The target was a carrier domain-containing protein from Candidatus Kaiserbacteria.

Target sequence: MKKTIQQKVLDIIRDLSRSEKKLDDHTLLSVKYLDEGIIDSFTLVEMIATLEQRFGIKFSAGELTSQTFRTLAGVITIVEKNLAEQKK

Starting nanobody, numbered sequentially along the chain: QVQLVESGGGLVQAGGSLRLSCAASGYISDLGIMGWYRQAPGKERELVAGIDLEKDITYYADSVKGRFTISRDNAKNTVYLQMNSLKPEDTAVYYCAAVRLYRGTQLYWGQGTQVTVSS

Structure prediction before any mutation:
């Protein structure tokens, strides 16, 4: 069965996270992952590189500095936007 | 704003050593972390070692613990990766990265340096 973009992102984050917190999907999507220690600064770099490679996208400086990028729900929105722009 | 220049890569036999350097220049006074990441052909870029520049705390991937050491020279704004007991599995392009977490994420990459470990 084909995974959604959301499930792919959540799987990537769960694989990369070094946190011992066990959060359900709804909570994981909504929390500020740096503030909650889900992703530390070193792992954030891995996350960005992994998302860009797996989805074939490049985050802009504006996207990385945006408030939207501070939650996984926001990251997913940005990934979807970037993928939609590639189809044009 | 931030330029990162890696050097020190090359070809080395298994069991050998290399030392990578990453010189940072530009707007660097408030960088939060610097680190080394590597990417082998067909694989994803992965963290190798990092240093928190404020707290002076280091981190290592399990695959390199005991073999690699990250260090810094603040006078030269340079971070080093000493790689000992190299294995063919360490073959990759090694990238230096720096992050500033001020008003979001500002991520900078070097251009990479090739490390090739032959058996």
């Amino acid at each position: 069965m084909k995974k959604t973009i959301q499930q792919k992102v959540l799987d990537i984050i769960r694989d990369l996270s070094r946190s011992e917190k066990k959060l359900d999907d709804h909570t994981l999507l909504s929390v500020k992952y740096l503030d909650e220690g889900i992703i530390d600064s070193f792992t954030l770099v891995e996350m960005i590189a992994t998302l860009e490679q797996r989805f074939g996208i490049k985050f802009s400086a504006g996207e990385l500095t945006s408030q939207t990028f501070r939650t996984l729900a926001g990251v997913i929105t940005i990934v979807e936007k970037n993928l939609a722009e590639q189809k044009k | 704003q931030v330029q990162l220049v890696e050097s020190g890569g090359g070809l080395v036999q298994a069991g050998g050593s290399l030392r990578l350097s990453c010189a940072a220049s530009g707007y660097i006074s408030d960088l939060g972390i610097m680190g080394w990441y590597r990417q082998a052909p067909g694989k994803e870029r992965e963290l190798v070692a990092g240093i928190d520049l404020e707290k002076d705390i280091t981190y290592y991937a399990d695959s390199v613990k005991g073999r690699f050491t990250i260090s810094r020279d603040n006078a030269k704004n340079t971070v080093y990766l000493q790689m000992n007991s190299l294995k063919p599995e360490d073959t990759a392009v090694y990238y230096c990265a720096a992050v500033r977490l001020y008003r979001g994420t500002q991520l900078y990459w070097g251009q990479g340096t090739q490390v090739t470990v032959s058996s």

All structures, and all gains or losses in binding, were computed rather than measured.

## Variant 1: G50Y, G104I

The G50Y/G104I variant looked like a far worse predicted binder than the starting design, which remained the running best. Gly50 in CDR2 had grazed the target's Phe42, and Gly104 in CDR3 its Leu64 and Thr65. The new complex could not be modelled reliably, so crowding by either bulky replacement was only a possible cause.

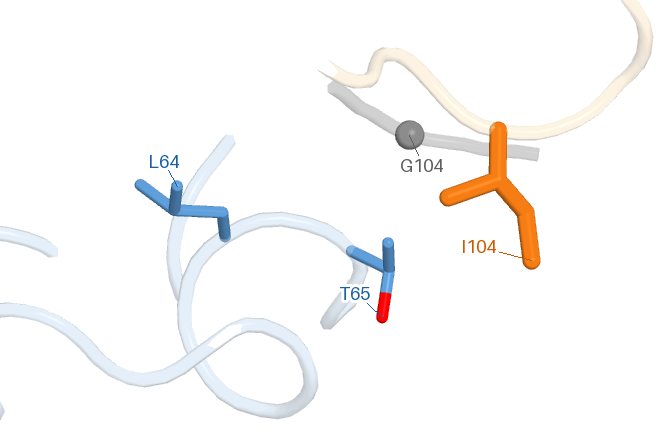
G104I laid onto the earlier pose, with the old residue gray, the new side chain orange, and target Leu64 and Thr65 blue. Each close-up shows one of several predicted models, with close polar atoms joined by dashes; some don't hold up in repeat predictions, and the text doesn't count them.

## Variant 2: G50Q

Per the predictions, G50Q appeared to compromise binding, and it was dropped. Unlike glycine, glutamine rested against target Phe42 and hydrogen-bonded to its backbone. However, binder Tyr37 switched its hydrogen bond from that backbone to target Glu46's, and framework contacts with target Ala49 and Gln53 were lost or rearranged. Filling this space may have unsettled the surrounding fit.

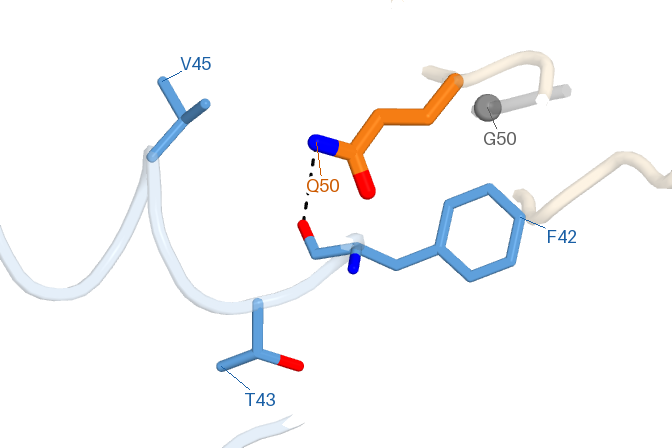
G50Q beside target Phe42, Thr43 and Val45.

## Variant 3: I33M

With I33M introduced in CDR1, predicted affinity rose, giving a new running best. Isoleucine had lain against the target's Ser41 and Phe42. Methionine kept both contacts and also reached Val45, probably because its longer, unbranched side chain could follow the nonpolar face of that helix.

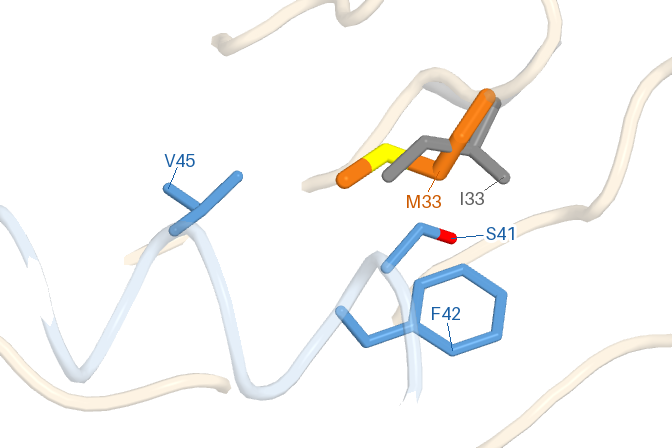
I33M with target Ser41, Phe42 and Val45.

## Variant 4: M33L, I51L, Y59E, T105Q

The M33L/I51L/Y59E/T105Q variant was predicted to bind far worse than the running best and was discarded. Leu33 gave up target Val45, while position 51 in CDR2 still only brushed target Phe42. Glu59, also in CDR2, formed a salt bridge with target Arg18 but sat near the like charge of Asp40. In CDR3, Gln105 reached target Leu34 but lost threonine's backbone hydrogen bond to Leu64. No single swap could be blamed.

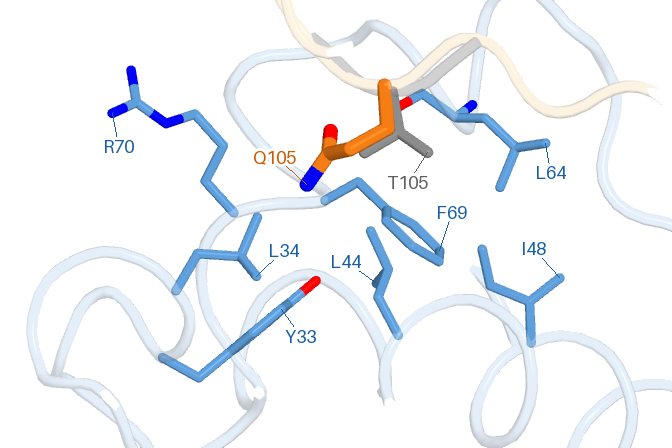
T105Q among target Leu34, Leu44, Leu64 and their neighbours.

## Variant 5: G32D, E54I

In the modelling, G32D and E54I together appeared to boost binding, and both were carried forward. One added a negative charge to CDR1, and the other removed one from CDR2. Neither position had a consistent target contact before or after, and binder Leu101 lost its contact with target Leu34, so the contacts did not explain the gain.

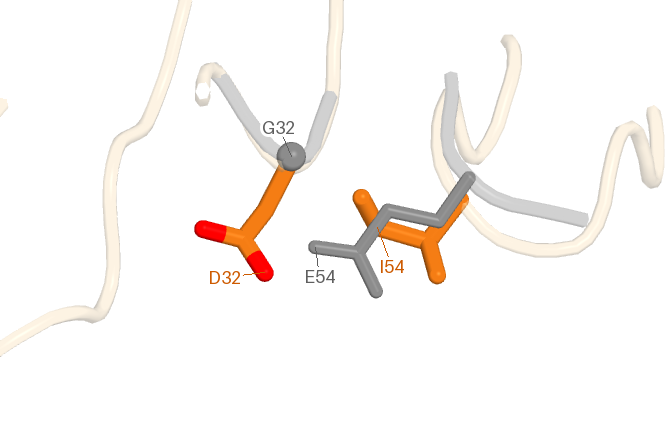
G32D and E54I, with no target residue near enough to draw.

## Variant 6: S29F, Y59Q, V99L, R103G

With S29F, Y59Q, V99L and R103G introduced, computed affinity rose, and all four joined the running best. In CDR3, Val99 had scarcely reached target Val45, whereas the longer leucine nestled against Ser41, Leu44 and Val45. Gln59 kept tyrosine's contact with target Phe42 but lost its hold on Arg18. Position 29 in CDR1 stayed off the interface, and position 103 in CDR3 still skimmed target Thr65. Binder Leu101 regained target Leu34, while Thr105 lost target Leu44. Better hydrophobic filling by Leu99 was a plausible contributor, though this variant did not isolate it.

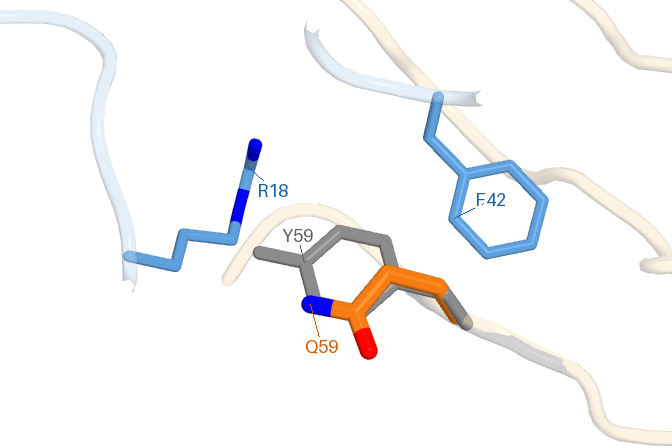
Y59Q next to target Arg18 and Phe42.

## Variant 7: L101I, T105D

The L101I/T105D variant looked like a much weaker binder than the running best in the predictions and was set aside. These CDR3 positions kept their contact with target Leu34 and backbone hydrogen bond to target Leu64, respectively, although Asp105 now leaned on Leu44 instead of Leu64. Placing a charge among leucines may have been costly, but isoleucine's different branching could also have mattered.

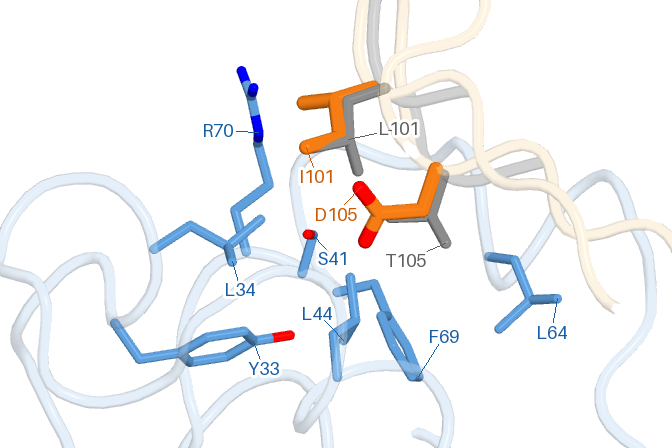
T105D and L101I near target Leu34, Leu44, Leu64 and Phe69.

## Variant 8: G50E, L99V, G103Y, Q106A

As computed, G50E, L99V, G103Y and Q106A together appeared to compromise binding severely, and none was kept. No dependable structure emerged to show new contacts. The swaps shortened Leu99, put a charge beside target Phe42, and altered two CDR3 residues bordering target Thr65, any of which might have hurt.

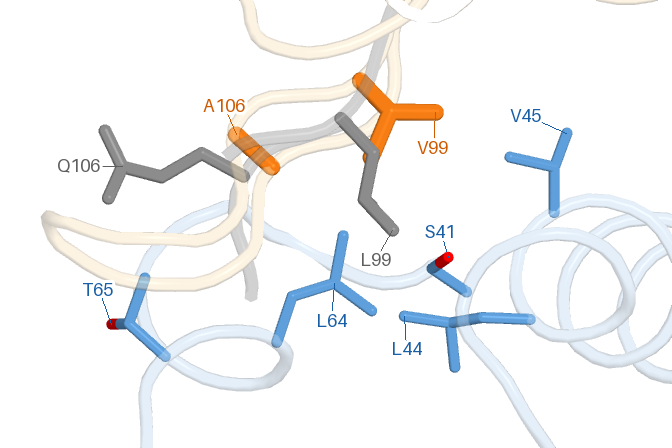
L99V and Q106A with target Ser41, Leu44, Val45, Leu64 and Thr65.

## Variant 9: I51M, D52F

With I51M and D52F introduced, predicted affinity fell sharply, leaving the running best unchanged. Both CDR2 positions had made only glancing contact with target Phe42. A phenyl ring replacing the small, charged aspartate might have crowded the site or reshaped the loop, but the binder's placement was too uncertain to tell.

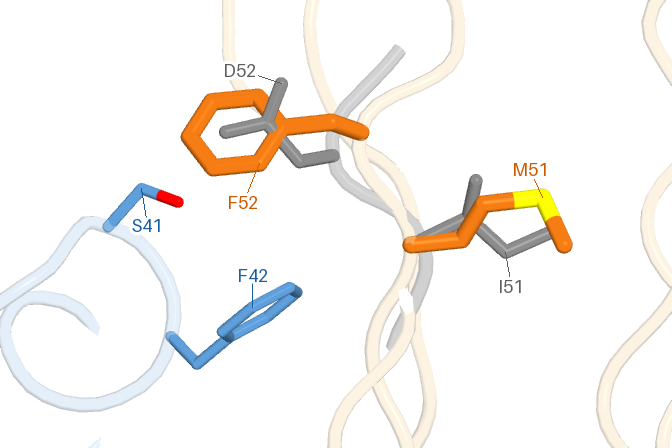
D52F and I51M laid onto the earlier pose, beside target Ser41 and Phe42.

## Variant 10: L99S

The L99S variant looked like a worse predicted binder than the running best, so leucine stayed. Small, polar serine lost target Leu44 and Val45 and only grazed Ser41. This lone swap supported the inference that position 99 contributed by covering a hydrophobic patch on the helix.

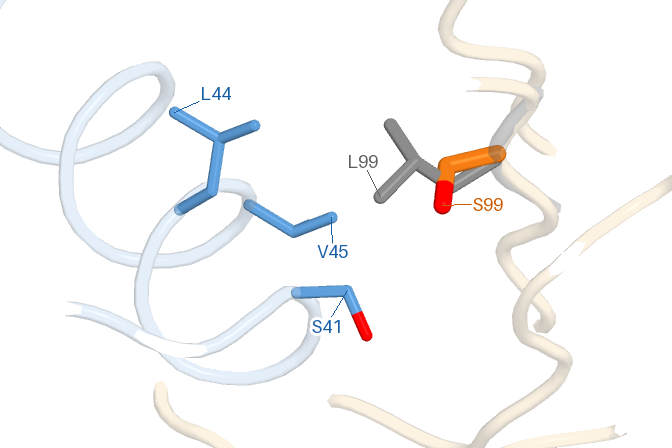
L99S facing target Ser41, Leu44 and Val45.

## Variant 11: T105S

Per the predictions, T105S appeared to weaken binding, and threonine was retained. Serine preserved both the packing and the backbone hydrogen bond with target Leu64, but binder Leu101 slipped off target Leu34. Threonine's extra methyl group may have steadied CDR3, although the same Leu34 contact had been lost in the improved variant 5.

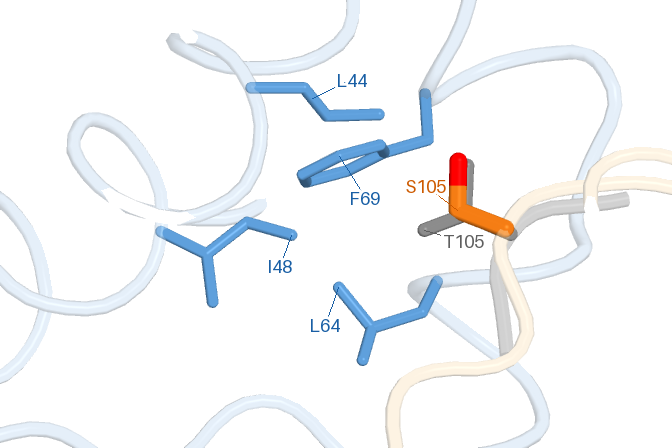
T105S amid target Leu44, Ile48, Leu64 and Phe69.

## Variant 12: Q59L

With Q59L introduced, modelled affinity held about steady, and the running best kept glutamine. Leucine remained against target Phe42 and added contact with Arg18. Reaching that arginine seemed to bring little net benefit.

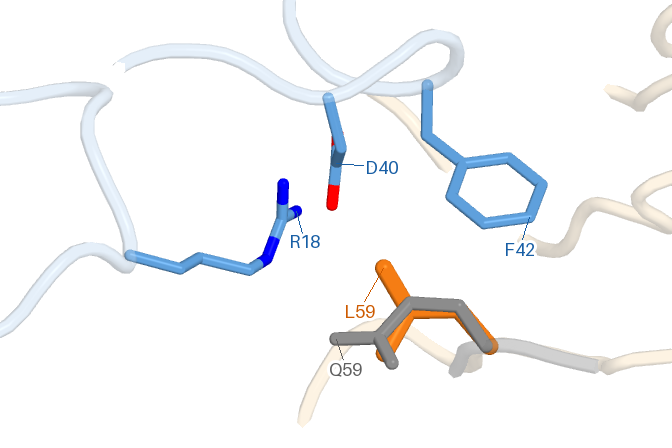
Q59L alongside target Arg18, Asp40 and Phe42.

## Variant 13: L99T, T105M

The L99T/T105M variant was predicted to bind less well than the running best and was not adopted. The shorter Thr99 lost target Leu44 and merely brushed Ser41 and Val45. Met105 lay against target Leu44 and Leu64 but lacked the backbone hydrogen bond. A new hydrogen bond from binder Asp32 to target Ser41 apparently did not offset these losses.

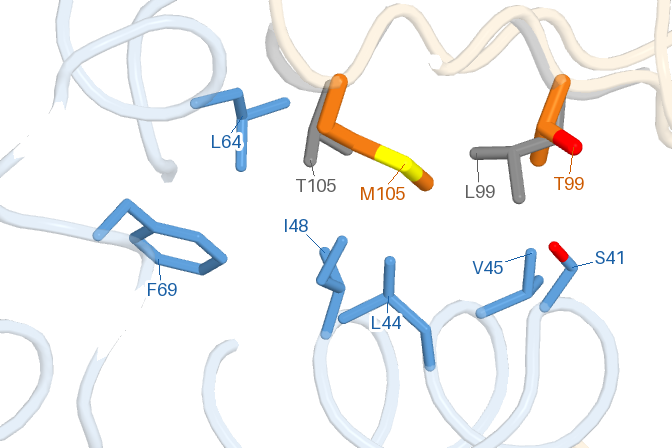
T105M and L99T with target Ser41, Leu44, Val45 and Leu64.

## Variant 14: I51Y, I57V, G103P, T105A

In the modelling, I51Y, I57V, G103P and T105A together appeared to impair binding, and the running best stood. Both CDR2 positions stayed at the fringe of target Phe42, and Pro103 skimmed target Arg70 instead of Thr65. Ala105 kept the interactions with target Leu64, but binder Leu101 lost target Leu34, while binder Asp52 settled against target Phe42. Altered CDR3 shape was one possible cause.

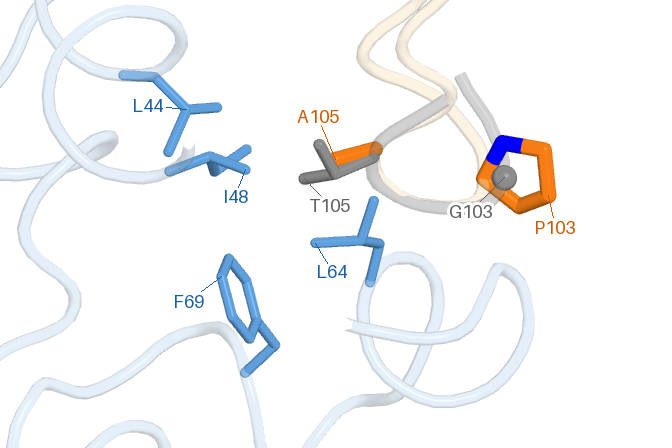
T105A and G103P near target Leu44, Ile48, Leu64 and Phe69.

## Variant 15: L99Q, G104A

With L99Q and G104A introduced, expected affinity fell steeply, and both were dropped. The complex had no trustworthy model. Glutamine's polar amide probably suited target Leu44 and Val45 poorly, and alanine may have restricted the loop where glycine had skirted target Leu64 and Thr65.

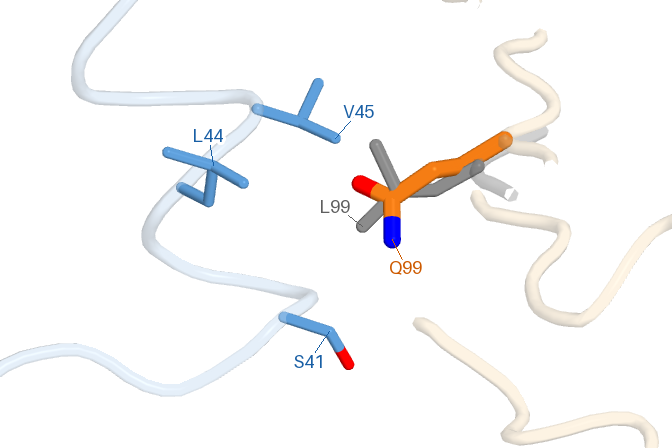
L99Q beside target Ser41, Leu44 and Val45.

## Variant 16: D30G

The D30G variant looked like neither a better nor a worse predicted binder than the running best, so aspartate stayed. Neither residue at this CDR1 position made lasting contact with the target, which fitted the neutral result.

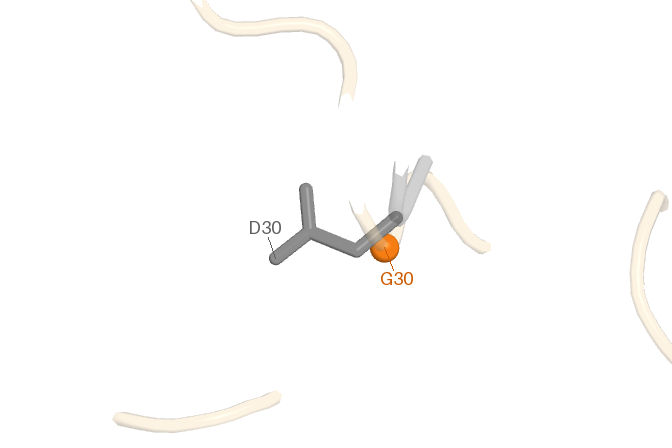
D30G, with no target residue close enough to show.

## The overall best and what the target favored

Variant 6 was the overall best and was predicted to bind far better than the start, with a confidently modelled interface. It carried S29F, G32D, I33M, E54I, Y59Q, V99L and R103G.

Final sequence: QVQLVESGGGLVQAGGSLRLSCAASGYIFDLDMMGWYRQAPGKERELVAGIDLIKDITQYADSVKGRFTISRDNAKNTVYLQMNSLKPEDTAVYYCAALRLYGGTQLYWGQGTQVTVSS

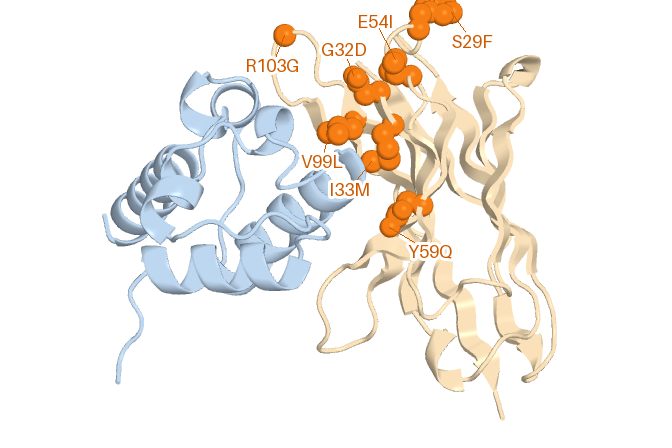
The final complex, with the target pale blue, the binder pale orange and side chains that differ from the start as orange spheres.

The predictions favored nonpolar side chains long enough to cover the target helix from Ser41 to Val45, notably binder Met33 and Leu99, alongside Leu107 and Trp109. They also favored threonine at binder position 105, backbone-bonded to target Leu64, with Leu101 resting on target Leu34. The framework contacts were never varied: binder Tyr37 and Leu47 held target Phe42 and Glu46, Gln39 and Lys43 hydrogen-bonded to target Gln53, and Glu44 formed a salt bridge with target Arg54. Binder position 59 accepted glutamine or leucine, and position 30 aspartate or glycine.

The predictions disfavored short or polar residues at binder position 99, replacing Thr105, and enlarging Gly50. Changes at binder Ile51, Asp52 and Gly104 also accompanied losses, but only in combination with other swaps, so the case for avoiding them was weaker.